# Mutating an antibody Fv against a Clostridiales carrier domain

A lone tryptophan stood out in this binding site, set in a loop on a surface crowded with glutamates. The target was a carrier domain-containing protein from a Clostridiales bacterium (possibly just one domain of it), and the binder was an antibody Fv. All structures here were modeled, so read every effect on binding as a prediction rather than a measurement.

Target sequence: MRKKMLEIIKKHCALEEAVTEKSKLKDLSLDSLSFVAIIADIETELGIEFEIEELDINVWETAEDVLTATEEKINEKTHEK

Starting Fv: VH: EVQLVESGGGLVQPGGSLRLSCAASGFKLRFMHIHWVRQAPGKGLEWVAYIFAGSGSTSYADSVKGRFTISADTSKNTAYLQMNSLRAEDTAVYYCARDVFIGRSSRGLRYWGQGTLVTVSS VL: DIQMTQSPSSLSASVGDRVTITCRASQSISSYLAWYQQKPGKAPKLLIYSASSLRSGVPSRFSGSGSGTDFTLTISSLQPEDFATYYCQQSYNTPWTFGQGTKVEIK

In silico complex, binder last:
Amino acid sequence: MRKKMLEIIKKHCALEEAVTEKSKLKDLSLDSLSFVAIIADIETELGIEFEIEELDINVWETAEDVLTATEEKINEKTHEK
Amino acid sequence: EVQLVESGGGLVQPGGSLRLSCAASGFKLRFMHIHWVRQAPGKGLEWVAYIFAGSGSTSYADSVKGRFTISADTSKNTAYLQMNSLRAEDTAVYYCARDVFIGRSSRGLRYWGQGTLVTVSS
Amino acid sequence: DIQMTQSPSSLSASVGDRVTITCRASQSISSYLAWYQQKPGKAPKLLIYSASSLRSGVPSRFSGSGSGTDFTLTISSLQPEDFATYYCQQSYNTPWTFGQGTKVEIK
């Protein structure tokens, strides 16, 4: 799961360097459209939803922050019947 | 373990001020919606306000708008409710609660604190 | 503001009874409806979200139904631990609003 999310982030990153959990989103040269595309791909691949307020790249600092928030949503969803 | 712990309740005179704290543990408050819900003695639940600390987005019930301010300090993993111009009808147990967005129709207050009592009386 | 009206305000029932509580919204809220259980001196507990989705760990005797303006919480066979006050809550628009509550008491 985390590996897949990092691949999604890398897909939208113009840099050739590896994307890790510690990568700061501002250092990946992502703009708002690229970030929305990352979130849309995560939503599609993992079957979860983000709220409009969460689509703001400035909410997040690192890739780890996005990964952790995604895992929290999945955990809440898998506790459904 | 997800926990929310309210503090700062007490006795206050009408027109006074009080600040409630909601200390969060087991999760990063920045990425969650934190709500305040109150319950007057022997009465039902009343939603008060929410904050999404990541964006600073807030919303308030009409009964408290202009008097109460919800805020968060993400470095302390704590949300606050600043209550000004208090009235007798603000007397209640105040709960903080966590909501994580998993879909617009799937909103719900899944984790709650124990509550803190605010009494507004002369 | 969307007003939520619960019926009845209270009821008395015996263990094993089927209990039905209704909640009416003053306007359509689609399925943006949650149900909570609260026991005296305790914080509320989320039972159901999205009108009909049962939260994990909640007994299967609880069920929810409805969409639009009319919603129902059903307890198929009342147990001793189910004597509590129940609240509906809409999340369609801010301010979020609760119903006035339904107290379920021992007959």

H: and L: mark the binder's heavy and light chains, and residues without a prefix belong to the target. Numbering is sequential along each chain, not by an antibody scheme. Each step was built on the best design so far, called the reference.

At the start, H:F31 lay against V59, W60 and D65, H:F52 against E53, E54 and V59, and H:F101 along E49, F50 and E51. Around these aromatic rings, H:K28, H:R98, H:R107 and H:R110 formed salt bridges with the target's acidic side chains. The light chain reached H79 and E80, near the target's C terminus.

## Step 1: H:F101H

Predicted affinity went sharply down with H:F101H. The phenylalanine in CDR-H3 had rested on E49, F50 and E51 while its backbone hydrogen-bonded to K73, and the histidine variant could not be placed on the target with confidence. A smaller, more polar ring was probably a poor cover for that stretch. The starting design remained the reference.

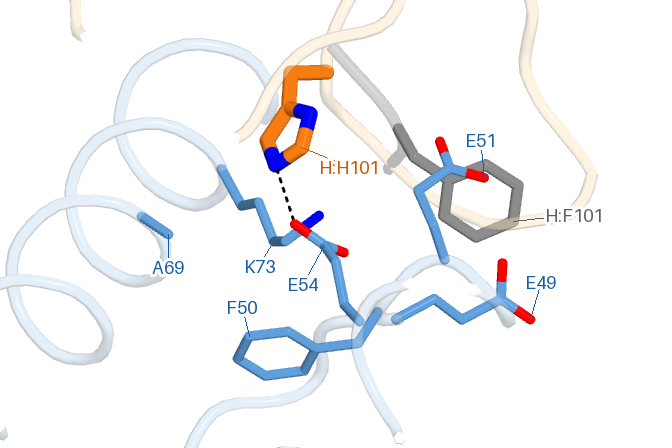
H:F101H beside E49, F50, E51 and K73, with the old side chain in gray, the new one in orange and target residues in blue. Each close-up shows one of several predicted models, with close polar atoms joined by dashes; the text counts only contacts that most of the models share.

## Step 2: H:F52N

Against the reference, H:F52N likely lost on binding, and by a wide margin. The CDR-H2 ring had spanned E53, E54 and V59, whereas asparagine gave no reliable complex. Even glutamates have nonpolar stems, and a short amide presumably could not cover those and the valine together. The mutation was dropped.

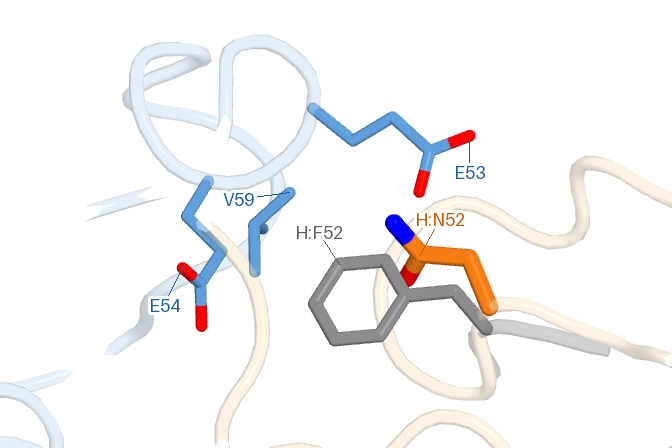
H:F52N overlaid on the reference pose, with E53, E54 and V59.

## Step 3: L:S56G

With L:S56G, the binder was expected to bind about as tightly as before. The CDR-L2 serine had leaned on H79 and shared a backbone-to-backbone hydrogen bond with it, while glycine only grazed that residue. This contact apparently mattered little, and the reference stayed as it was.

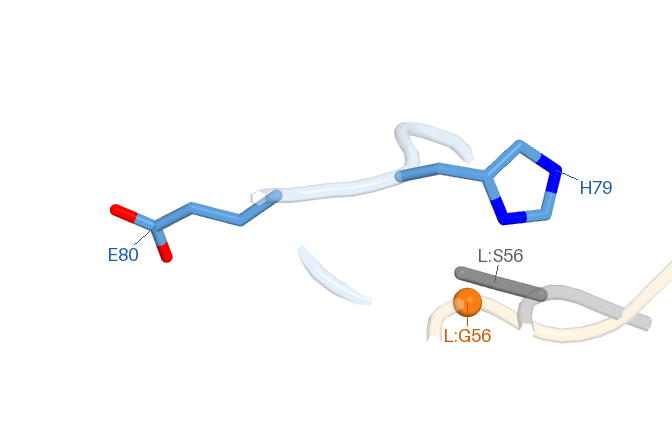
L:S56G next to H79 and E80.

## Step 4: L:Y49H and L:L54D

For L:Y49H with L:L54D, modeled binding held steady. At framework position L:49, histidine kept the tyrosine's contact with E80 and added a hydrogen bond. In CDR-L2, L:L54 had only brushed E80 and K81, and the aspartate made a main-chain hydrogen bond with K81. Meanwhile, H:R110 stopped packing against E76. The changes may have offset each other, or bonds to a chain end may be worth little. Neither mutation was kept.

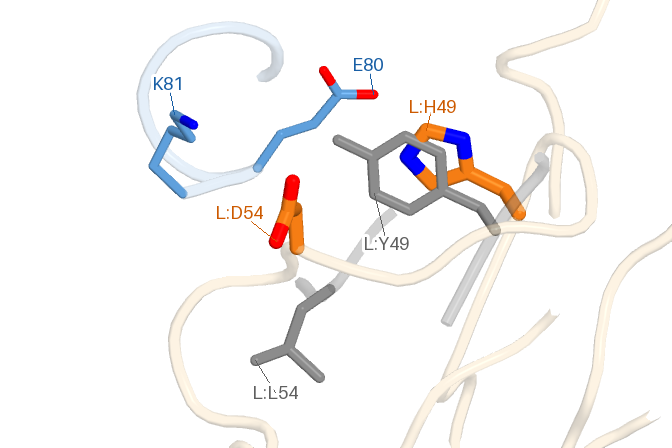
L:Y49H and L:L54D with E80 and K81.

## Step 5: H:I102S and H:Y111N

The pair H:I102S and H:Y111N sent predicted affinity far down. In CDR-H3, H:I102 had sat against K73 and E76, while H:Y111 had scarcely reached E76. The variant had no dependable pose. Loss of the isoleucine's nonpolar bulk was a plausible cause, but the tyrosine could also have been supporting the loop. Both mutations were discarded.

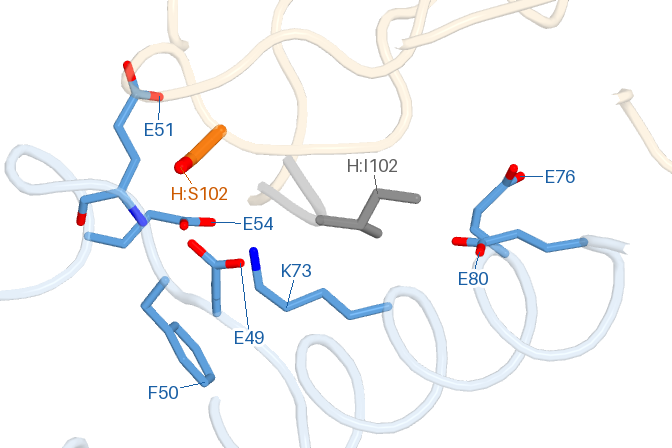
H:I102S overlaid on the reference pose, with target residues including E49, K73 and E76.

## Step 6: H:M32K

Compared with the reference, H:M32K likely won on binding. Methionine in CDR-H1 had simply rested against E72, and lysine turned that contact into a salt bridge. The likely benefit was a similarly long, flexible side chain that now ended in a complementary charge.

Elsewhere, H:I102 gained a backbone hydrogen bond with E49, H:S57 lost its hydrogen bond to E53, and H:D99 came close to the like-charged E51. This variant became the reference.

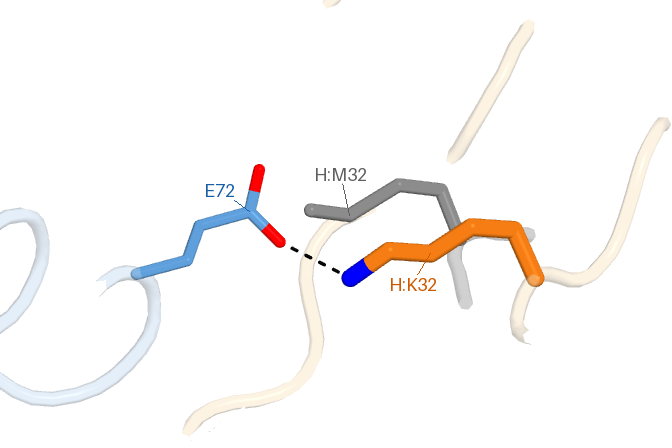
H:M32K beside E72.

## Step 7: H:I102N

With H:I102N, the Fv was expected to bind less tightly. Isoleucine had contacted E76 and K77 and bonded to E49 through its backbone. Asparagine lay against I48 and K73 instead and hydrogen-bonded to the E49 backbone. H:V100 also picked up E72, and H:D99 was no longer near E51. Those changes apparently did not repay the loss of a branched hydrophobic group against the target helix, so isoleucine stayed.

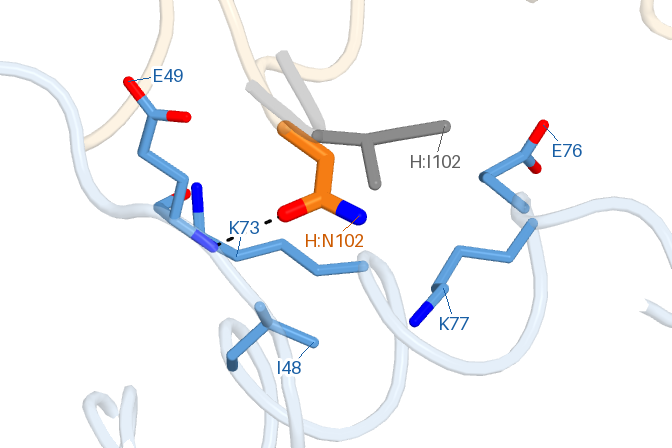
H:I102N among I48, E49, K73, E76 and K77.

## Step 8: H:I102R, H:R107E and L:L54I

For H:I102R, H:R107E and L:L54I together, computed binding was much lower. Beforehand, H:I102 had lain on E76 and K77, H:R107 had paired with E51, and L:L54 had a backbone hydrogen bond with K81. No trustworthy complex emerged afterward. Putting a glutamate opposite E51 was an obvious suspect, as was an arginine near K77, but their effects could not be separated. None was carried forward.

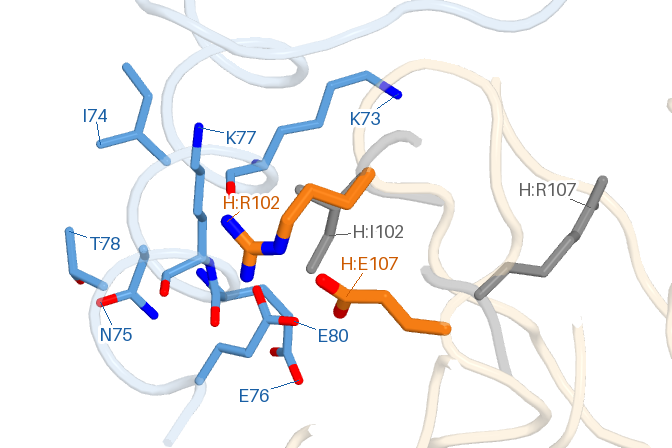
H:I102R and H:R107E overlaid on the reference pose, with K73 through T78 and E80.

## Step 9: H:R104Y

Predicted affinity came out roughly flat for H:R104Y. The CDR-H3 arginine had made only glancing contact with E49, whereas tyrosine settled against E51 and hydrogen-bonded to the I52 backbone. The added contacts may have been balanced by removing a positive charge near an acidic surface. The reference kept its arginine.

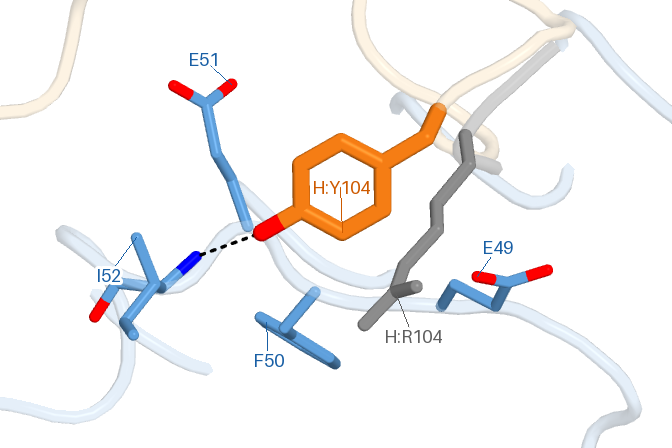
H:R104Y alongside E49, F50, E51 and I52.

## Step 10: H:A53P and H:F101Y

Against the reference, H:A53P plus H:F101Y likely came out ahead on binding. The contacts did not explain why. Neither alanine nor proline at H:53 touched the target consistently, and H:Y101 reproduced the phenylalanine's packing on E49, F50 and E51 and its backbone bond to K73.

Proline might have stiffened CDR-H2, or the tyrosine hydroxyl might have suited the polar surroundings while preserving the six-membered ring. Neither was tested alone, and both entered the reference.

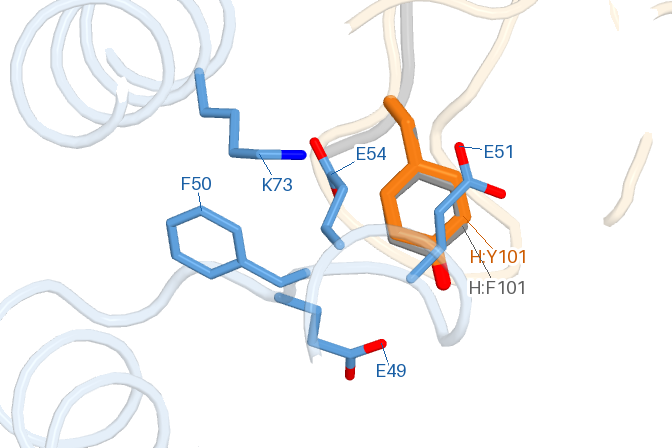
H:F101Y with E49, F50, E51, E54 and K73.

## Step 11: H:H33Y

With H:H33Y, the binder was expected to hold the target less tightly. Like the CDR-H1 histidine, tyrosine touched and hydrogen-bonded to E51, and it also reached E53. H:R30 even gained a salt bridge with E61, and H:S55 a hydrogen bond to E53. The contacts therefore gave no clear reason for the loss, though the larger ring may have fitted awkwardly. Histidine was retained.

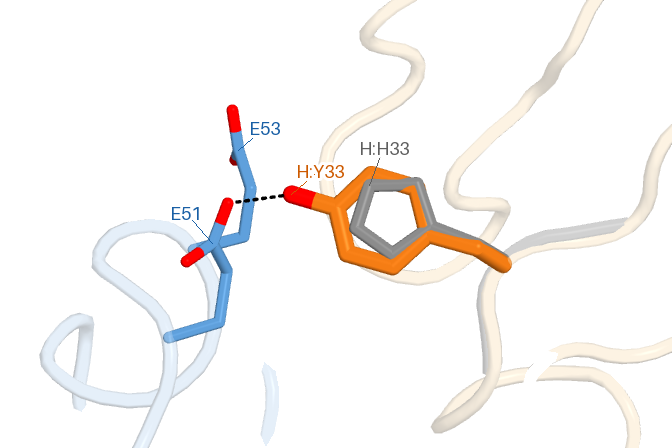
H:H33Y next to E51 and E53.

## Step 12: H:F52M and H:R104I

For H:F52M with H:R104I, modeled binding was far lower. Methionine kept only E53 of the phenylalanine's partners, giving up E54 and V59. At H:104, arginine and isoleucine made the same backbone hydrogen bond to E49. New contacts appeared from H:K28 to D65, H:F31 to E61 and H:S55 to E53, and H:D99 drew away from E51.

Taken with step 2, this suggested that losing the ring was costly, although the lost charge at H:104 could have contributed. The pair was dropped.

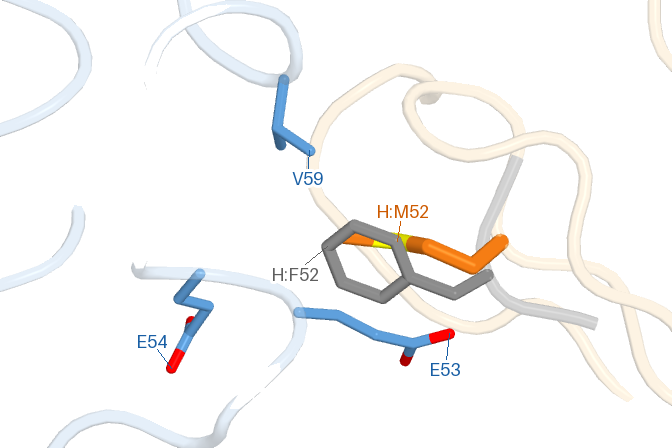
H:F52M with E53, E54 and V59.

## Step 13: H:R110K

H:R110K moved predicted affinity up. Arginine and lysine at this CDR-H3 position both formed a salt bridge with E76, so the contacts alone did not account for the gain. Lysine's smaller charged tip may have fitted more easily at the base of the loop. The mutation joined the reference.

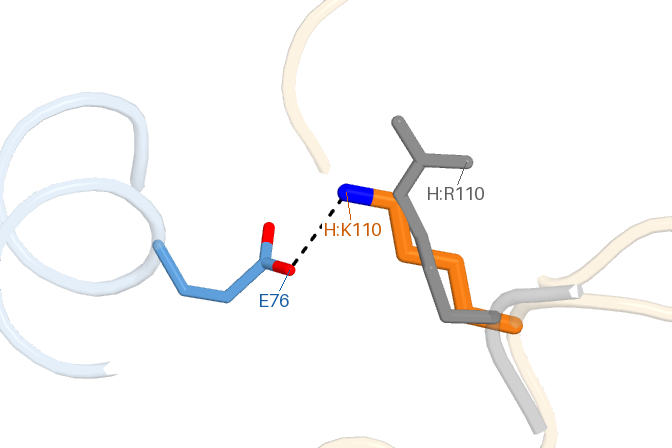
H:R110K beside E76.

## Step 14: H:K32F

Set against the reference, H:K32F likely lost heavily on binding. The salt bridge to E72 disappeared, and phenylalanine found no lasting contact in its place. H:Y101 and H:I102 lost their hold on K73 and H:S57 its hydrogen bond to E53, although H:S55 now touched E53 and H:R104 paired with E49. A rigid, uncharged ring seemed unable to engage E72 as either lysine or methionine had. Lysine stayed.

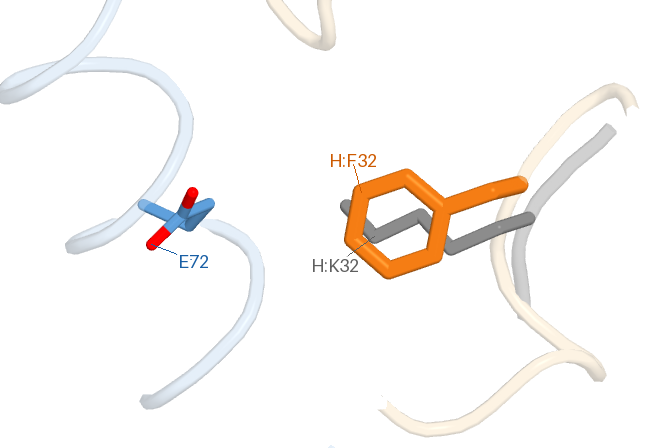
H:K32F beside E72.

## Step 15: H:R98N

With H:R98N, the Fv was expected to bind more weakly. The arginine at the start of CDR-H3 had bridged to E72, and the short, neutral asparagine made no consistent contact with the target. H:R30 gained a salt bridge with E61 and H:D99 moved off E51, apparently without making up the difference. E72 seemed to favor having both H:K32 and H:R98 nearby, and the reference was unchanged.

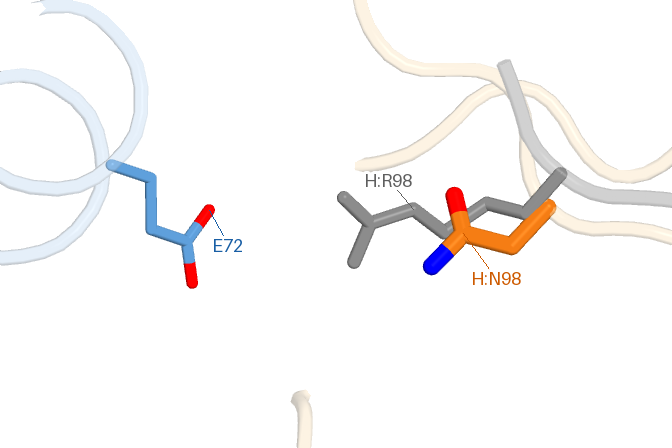
H:R98N with E72.

## Step 16: H:R104K, L:Y49F and L:S56G

For H:R104K, L:Y49F and L:S56G combined, predicted binding was higher. Lysine at H:104 skimmed E49 just as arginine had. L:F49 gave up the tyrosine's packing on E80 and only brushed E76, while L:G56 replaced the serine's packing on H79 with a backbone-to-backbone hydrogen bond. Next door, L:R55 gained a hydrogen bond to the E76 backbone.

CDR-L2 may have settled better against the end of the target helix. L:S56G alone had tied in an earlier background, and no single mutation could be credited here. All three were kept.

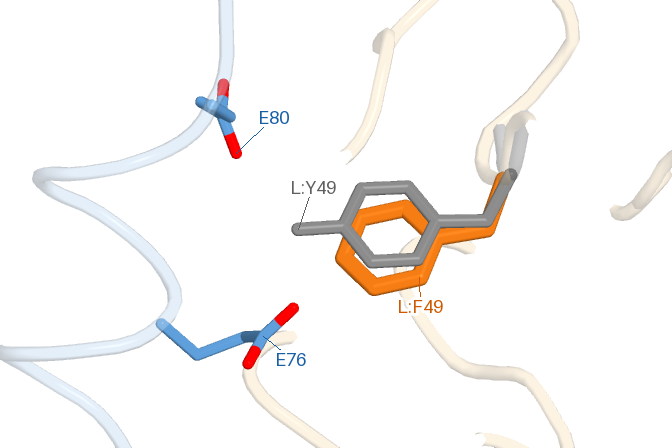
L:Y49F with E76 and E80.

## Step 17: H:F52H, H:S57A and H:K104G

Against the reference, the combination of H:F52H, H:S57A and H:K104G likely fell far behind on binding. H:F52 had still covered E53, E54 and V59, whereas H:S57 had hardly touched E53 and H:K104 hardly touched E49. The variant yielded no convincing pose. Replacing the phenylalanine was the likeliest cause given step 2, though glycine might also have loosened CDR-H3. The reference stood.

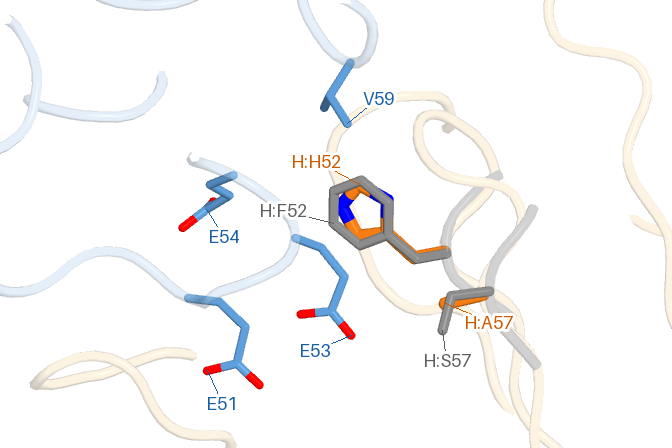
H:F52H and H:S57A with E51, E53, E54 and V59.

## The resulting design

The best design overall was the one from step 16: VH: EVQLVESGGGLVQPGGSLRLSCAASGFKLRFKHIHWVRQAPGKGLEWVAYIFPGSGSTSYADSVKGRFTISADTSKNTAYLQMNSLRAEDTAVYYCARDVYIGKSSRGLKYWGQGTLVTVSS VL: DIQMTQSPSSLSASVGDRVTITCRASQSISSYLAWYQQKPGKAPKLLIFSASSLRGGVPSRFSGSGSGTDFTLTISSLQPEDFATYYCQQSYNTPWTFGQGTKVEIK

It carried H:M32K, H:A53P, H:F101Y, H:R104K, H:R110K, L:Y49F and L:S56G, and was predicted to bind far better than the starting Fv, with a confidently modeled interface. The heavy chain kept its aromatic contacts and surrounding salt bridges. On the light chain, L:S53 hydrogen-bonded to E80, L:R55 formed a salt bridge with E76, and backbone hydrogen bonds joined L:G56 to H79 and both L:L54 and L:V58 to K81.

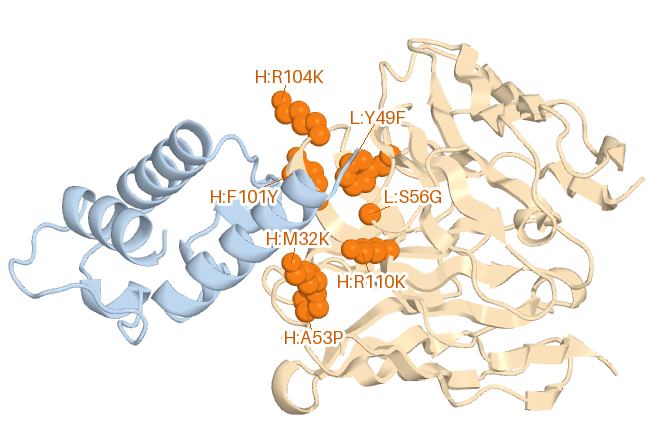
The whole final complex, with the target in pale blue, the binder in pale orange and side chains that differ from the start as orange spheres.

## What this target wants from a binder

The predictions favored aromatic and hydrophobic packing framed by positive charge. That meant phenylalanine at H:52 over E53, E54 and V59, tyrosine or phenylalanine at H:101 along E49 to E51, and isoleucine at H:102 against K73, E76 and K77. Histidine suited H:33 better than tyrosine. H:F31 covered W60 in both the first and final designs, but was never varied.

For charge, the models preferred lysine at H:32 and arginine at H:98 facing E72, and lysine at H:110 facing E76. H:K28 with D65 and H:R107 with E51 completed the pattern, though neither was tested alone. H:104 and the light-chain edge appeared more tolerant of substitution.

The predictions argued against swapping the packing residues for smaller or polar ones such as asparagine or histidine, and against removing either positive partner of E72. Extra contacts alone were a poor guide, since several variants gained them with no improvement in predicted binding.